An aspartate on a helix of the target, a predicted bacterial transcriptional regulator, sits at the centre of the site that the starting nanobody covers.

Target: MAASYKKLFKLLIDREMKSKELAAKAGISPATLAKMKKDGATVSSDVLVKICTALGCTMDDIVEIVPSENGSRI

Starting nanobody: QLQLVESGGGLVQAGGSLRLSCTASGRTGIMGWFRQGPGKEREFVASIFRHTGRTYYADSVKGRFTISRDNAKNTLYLQMNSLKSEDTAVYYCAKISPEVPLYSEFSVEYVDVWGKGTRVTVSS

That residue, Asp14, meets binder Phe49, His51 and Thr52. Nearby, target Asp61 pairs with binder Arg54, and the binder's CDR3 loop reaches target Arg15, Glu16, Gly56 and Cys57. Numbering runs sequentially along each chain, not by an antibody scheme. All structures and outcomes are model predictions, and experiments could disagree. Each round mutates the parent, the best binder so far.

## Round 1: P98E

For predicted binding, P98E is harmful. Binder Pro98 rests against target Arg15 and Glu16 and makes a backbone hydrogen bond to Arg15, whereas the variant cannot be placed reliably. Glutamate may loosen the loop or repel Glu16.

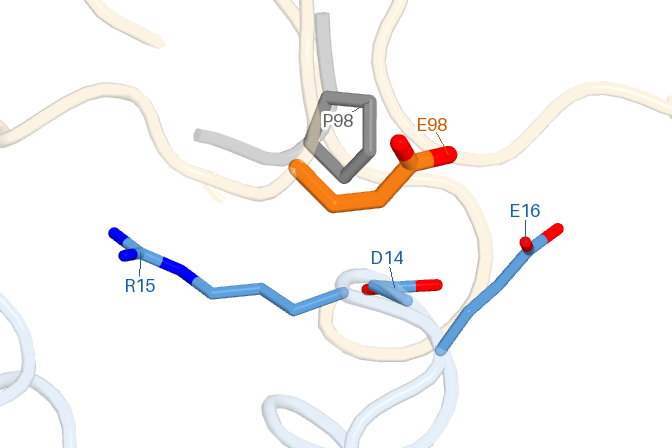
P98E beside target Asp14, Arg15 and Glu16, with the old side chain gray, the new one orange and target residues blue. The close-ups each come from a single predicted structure, whose polar contacts are dashed; the description keeps to bonds found in a majority of the models.

## Round 2: T52H

The T52H variant is predicted to bind far tighter and becomes the parent. Like threonine, this CDR2 histidine touches target Lys10 and Leu11 and makes a backbone hydrogen bond to Asp14. It also reaches target Lys7 and Asp61, hydrogen-bonding to the latter's backbone. The larger polar ring apparently outweighs contacts lost by binder Tyr56 and Leu102.

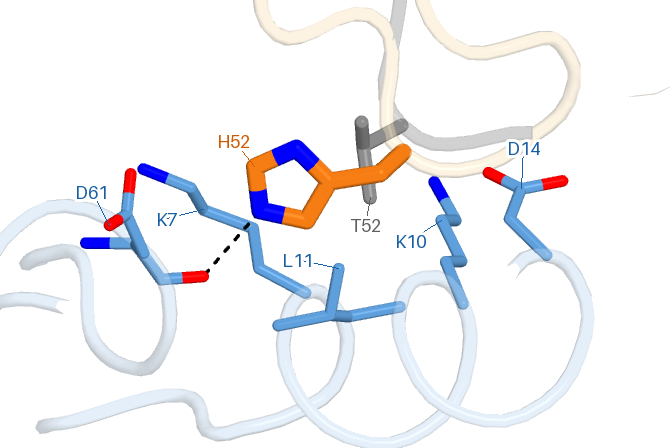
T52H among target Lys7, Lys10, Leu11, Asp14 and Asp61.

## Round 3: H52R

With H52R, binding is expected to fall sharply. Histidine's well-defined fit gives way to an uncertain pose, plausibly because a long, positive side chain is unwelcome beside target Lys7 and Lys10.

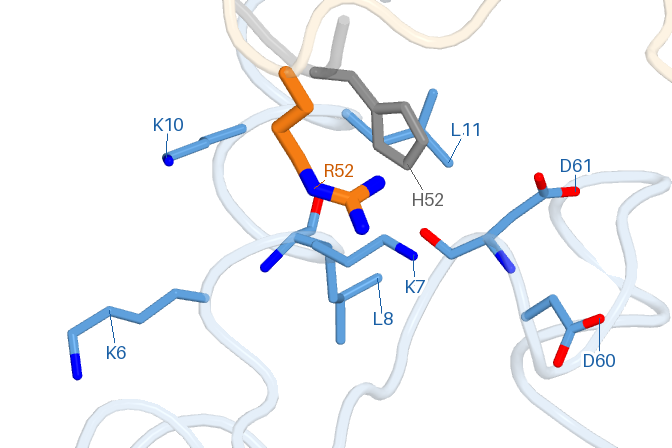
H52R laid onto the parent's pose, near target Lys7, Lys10, Leu11 and Asp61.

## Round 4: E99D

For modelled binding, E99D is inconsequential, and it is not kept. Binder Glu99 only grazes target Arg15. Asp99 makes a backbone hydrogen bond to it, and binder Tyr103 gains contact with target Cys57, but these additions bring no evident benefit.

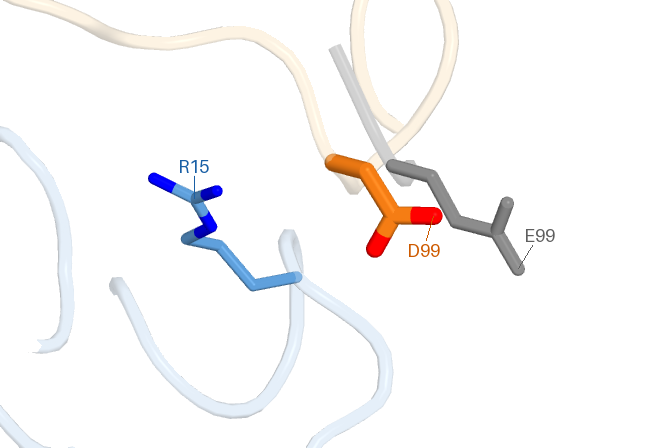
E99D beside target Arg15.

## Round 5: H51R

The H51R variant is predicted to bind far more weakly than the parent. Binder His51 lies against target Lys10, Ile13 and Asp14, with backbone and side-chain hydrogen bonds to Asp14. Arginine yields no dependable pose, suggesting that positive charge near the aspartate cannot replace the ring's fit.

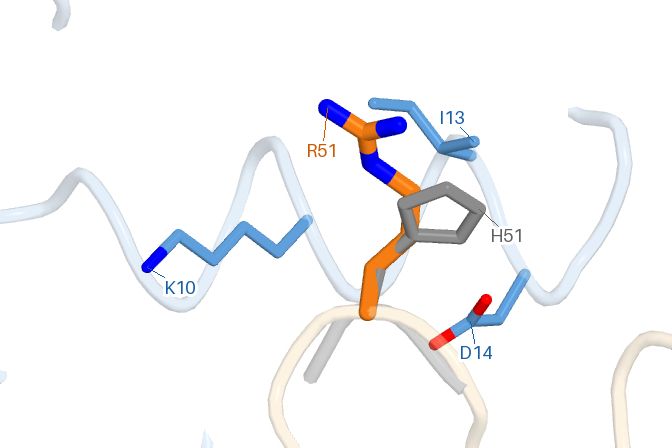
H51R laid onto the parent's pose, near target Lys10, Ile13 and Asp14.

## Round 6: F49Y and D112S

With F49Y and D112S, computed binding is enhanced, and both enter the parent. Binder Tyr49 covers target Leu11 and Asp14 as phenylalanine does, while position 112 has no persistent target contact either way. Elsewhere, binder Ile30 meets Asp14, binder Lys95 forms a salt bridge with target Glu16, and binder Tyr103 hydrogen-bonds to target Asp61, though binder His52 loses its packing there. The gain may be indirect and cannot be assigned to either mutation.

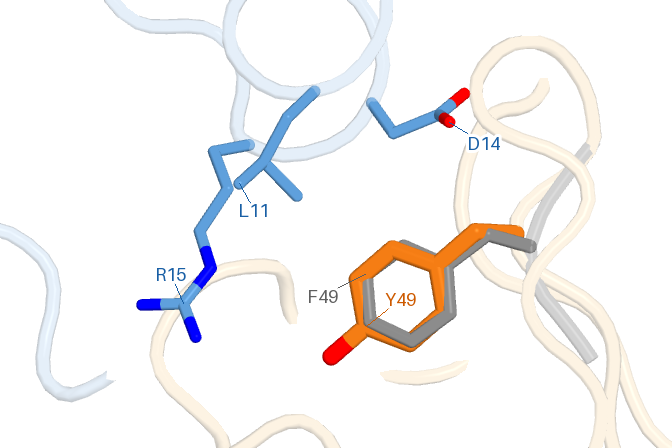
F49Y beside target Leu11, Asp14 and Arg15.

## Round 7: L102D

L102D is very harmful to predicted binding. Binder Leu102 leans on target Cys57, and the variant has no reliable placement. Aspartate probably suffers from trading a nonpolar contact for a negative charge near target Asp61.

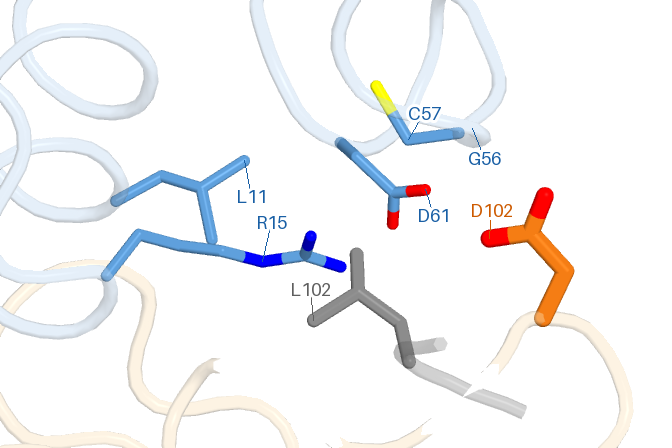
L102D laid onto the parent's pose, near target Gly56, Cys57 and Asp61.

## Round 8: L102N and Y103K

The variant with L102N and Y103K binds far more weakly in the model. Binder Leu102's contact with target Cys57 disappears, as do binder Tyr103's hydrogen bonds to target Thr58 and Asp61. Both replacements merely brush target Gly56, and the salt bridge to target Glu16 is lost. These flexible polar side chains may seat the loop poorly.

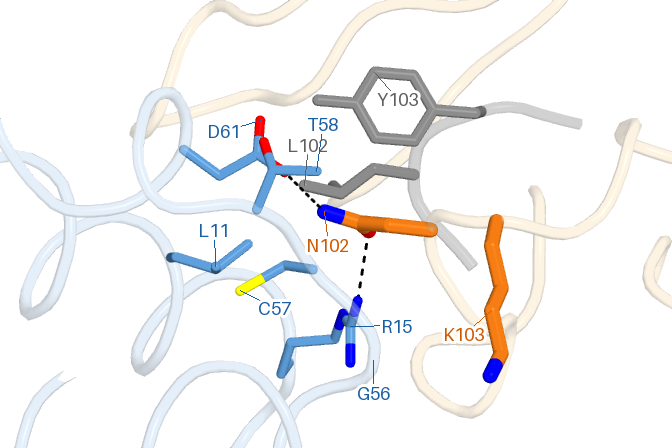
L102N and Y103K near target Gly56, Cys57, Thr58 and Asp61.

## Round 9: V100A

With V100A, binding is expected to be maintained, and the parent stays. Valine and alanine both only skim target Arg15, so this side chain seems to contribute little.

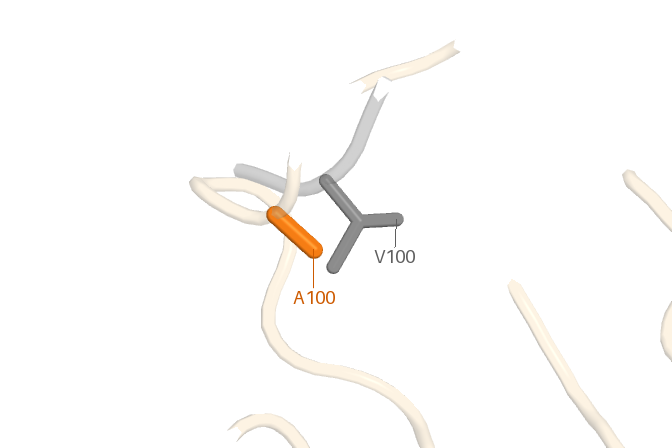
V100A, with no target residue close enough to draw.

## Round 10: Y49F and H52T

For computed binding, Y49F with H52T is very harmful. The parent's contacts from these positions, spanning target Lys7, Lys10, Leu11, Asp14 and Asp61, give way to an uncertain pose. Round 2 points to the loss of histidine as the likelier cause.

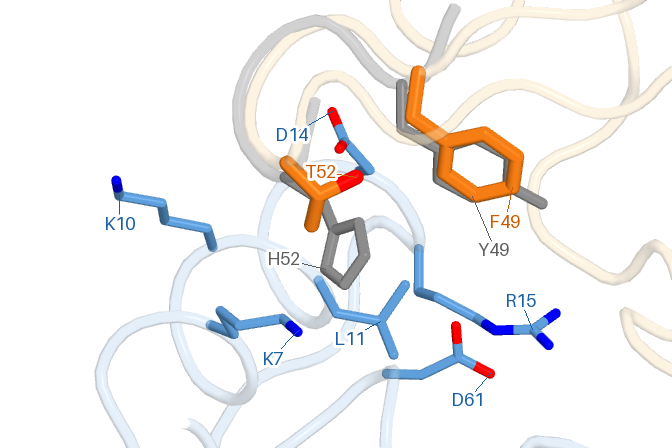
Y49F and H52T near target Lys7, Lys10, Leu11, Asp14 and Asp61.

## Round 11: Y49F and R50N

The variant with Y49F and R50N is predicted to bind tighter and becomes the parent. Binder Phe49 keeps the packing against target Leu11 and Asp14, and binder Asn50, like arginine, hardly reaches Asp14. Binder Tyr103 loses its hydrogen bond to target Asp61. These contacts do not explain the gain, though the hydroxyl at position 49 appears dispensable.

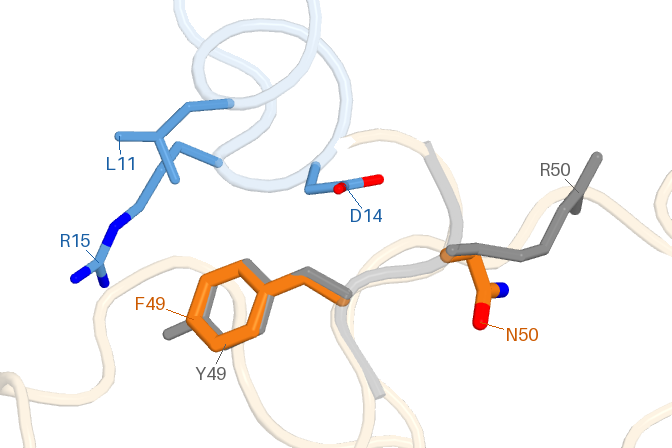
Y49F and R50N beside target Leu11, Asp14 and Arg15.

## Round 12: H51W and H52E

With H51W and H52E, modelled binding is greatly reduced. Binder Trp51 loses target Lys10 and the side-chain hydrogen bond to Asp14, while binder Glu52 loses target Lys7 and the Asp61 backbone. Both backbone hydrogen bonds to Asp14 survive, suggesting that they alone are not enough.

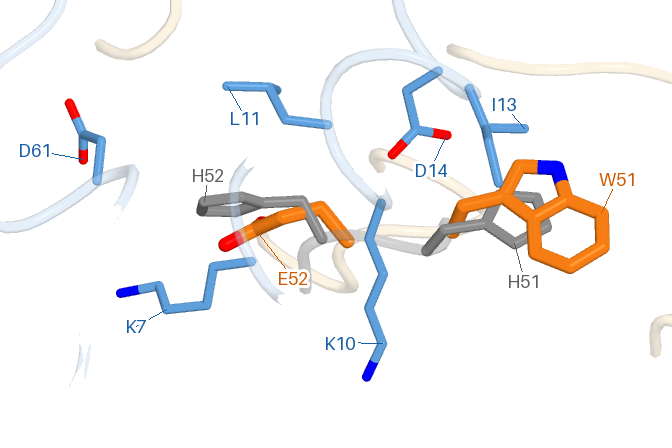
H51W and H52E near target Lys7, Lys10, Ile13, Asp14 and Asp61.

## Round 13: H52T and V100G

Together, H52T and V100G do major harm to predicted binding. Binder Gly100 retains valine's backbone hydrogen bond to target Arg15, but binder Thr52 reaches neither target Lys7 nor the Asp61 backbone. This mirrors round 2, although glycine's flexibility could add to the loss.

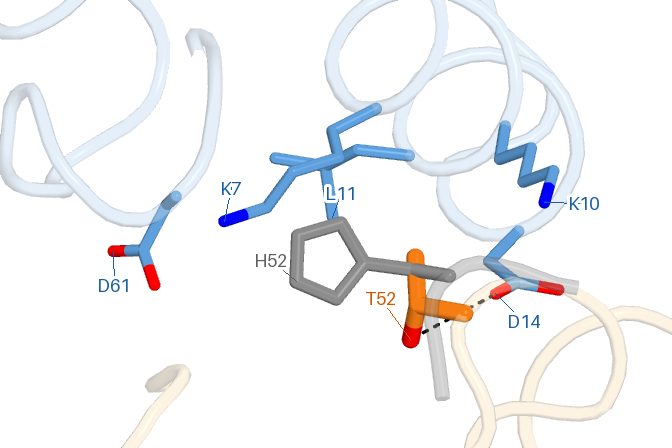
H52T among target Lys7, Lys10, Leu11, Asp14 and Asp61.

## Round 14: G29Y and H52S

Against the parent, the variant with G29Y and H52S is expected to bind far more weakly. Binder Tyr29 spreads over target Ile13, Asp14 and Glu16, where glycine only grazes Asp14, but the salt bridge to Glu16 disappears. Binder Ser52 adds a hydrogen bond to Asp14 while giving up target Lys7 and Asp61. The new contacts apparently cannot repay these losses.

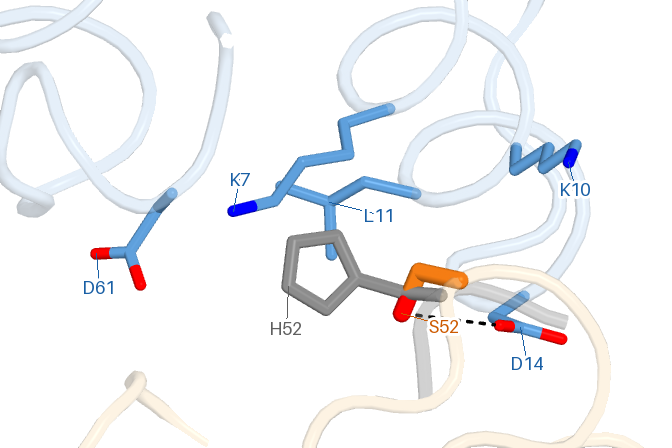
H52S among target Lys7, Lys10, Leu11, Asp14 and Asp61.

## Round 15: F49R and V100W

With F49R and V100W, computed binding drops steeply. In the parent, Phe49 covers target Leu11 and Asp14, and Val100 makes a backbone hydrogen bond to target Arg15. The variant has no trustworthy pose. Either a charge against Leu11 or added bulk in the loop could be responsible.

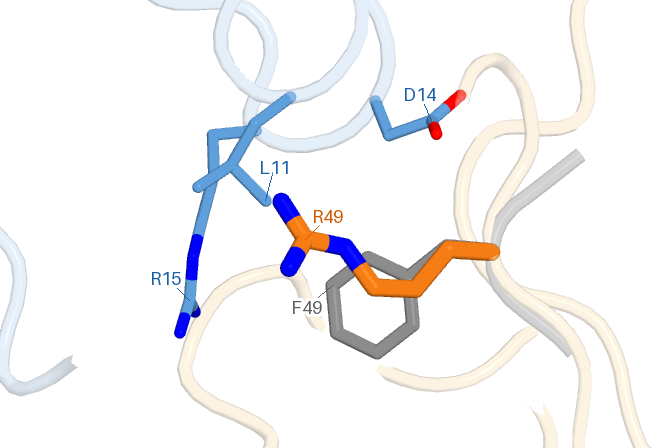
F49R laid onto the parent's pose, near target Leu11, Asp14 and Arg15.

## Round 16: F49L and K95R

For predicted binding, F49L with K95R is harmful. Binder Arg95 preserves the salt bridge to target Glu16, whereas binder Leu49 keeps target Asp14 but loses Leu11. The missing aromatic ring is a plausible cause, though neither mutation is tested alone.

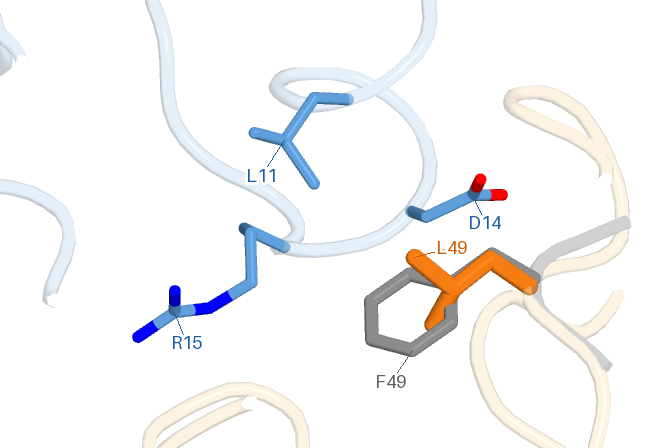
F49L beside target Leu11, Asp14 and Arg15.

## Round 17: K95Y

The K95Y variant is modelled to bind far more weakly than the parent. Tyrosine cannot reproduce binder Lys95's salt bridge with target Glu16, and the pose becomes uncertain, suggesting that positive charge matters here.

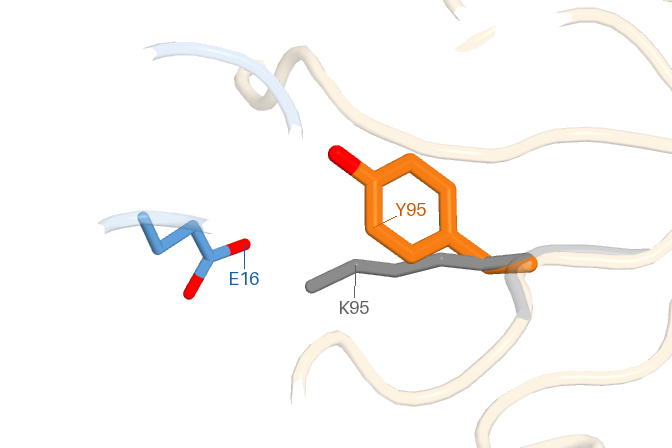
K95Y laid onto the parent's pose, near target Glu16.

## What the predictions favor

The best design is the round 11 variant, which carries R50N, T52H and D112S and is predicted to bind far better than the start, with a confidently modelled interface.

Final nanobody: QLQLVESGGGLVQAGGSLRLSCTASGRTGIMGWFRQGPGKEREFVASIFNHHGRTYYADSVKGRFTISRDNAKNTLYLQMNSLKSEDTAVYYCAKISPEVPLYSEFSVEYVSVWGKGTRVTVSS

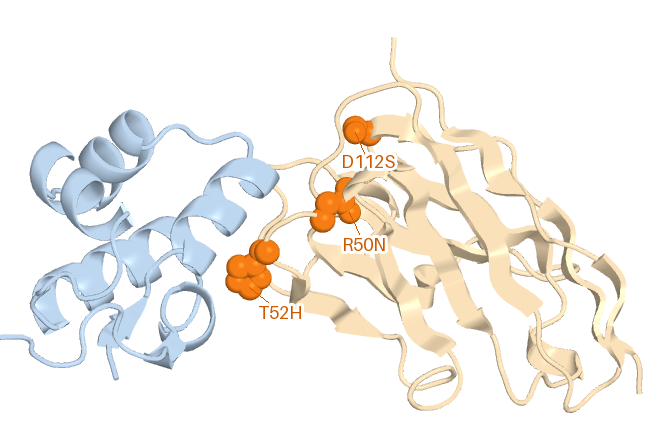
The final complex, with the target pale blue, the binder pale orange and side chains that differ from the start as orange spheres.

The predictions favor a binder that surrounds target Asp14 with rings. Histidine at binder position 51 hydrogen-bonds to that aspartate, and histidine at 52, the best-supported gain, spans target Lys7, Lys10, Leu11 and the Asp61 backbone. Phenylalanine or tyrosine at 49 covers Leu11. Around this core, the favored design has positive residues at 54 and 95 facing target Asp61 and Glu16, proline at 98 against target Arg15, and nonpolar leucine at 102 against target Cys57. Binder positions 99 and 100 tolerate conservative changes.

The predictions disfavor arginine in place of either histidine, short side chains at 52, acidic residues at 98 or 102, and tyrosine in place of the charge at 95. Extra contacts elsewhere seem a poor trade for these interactions.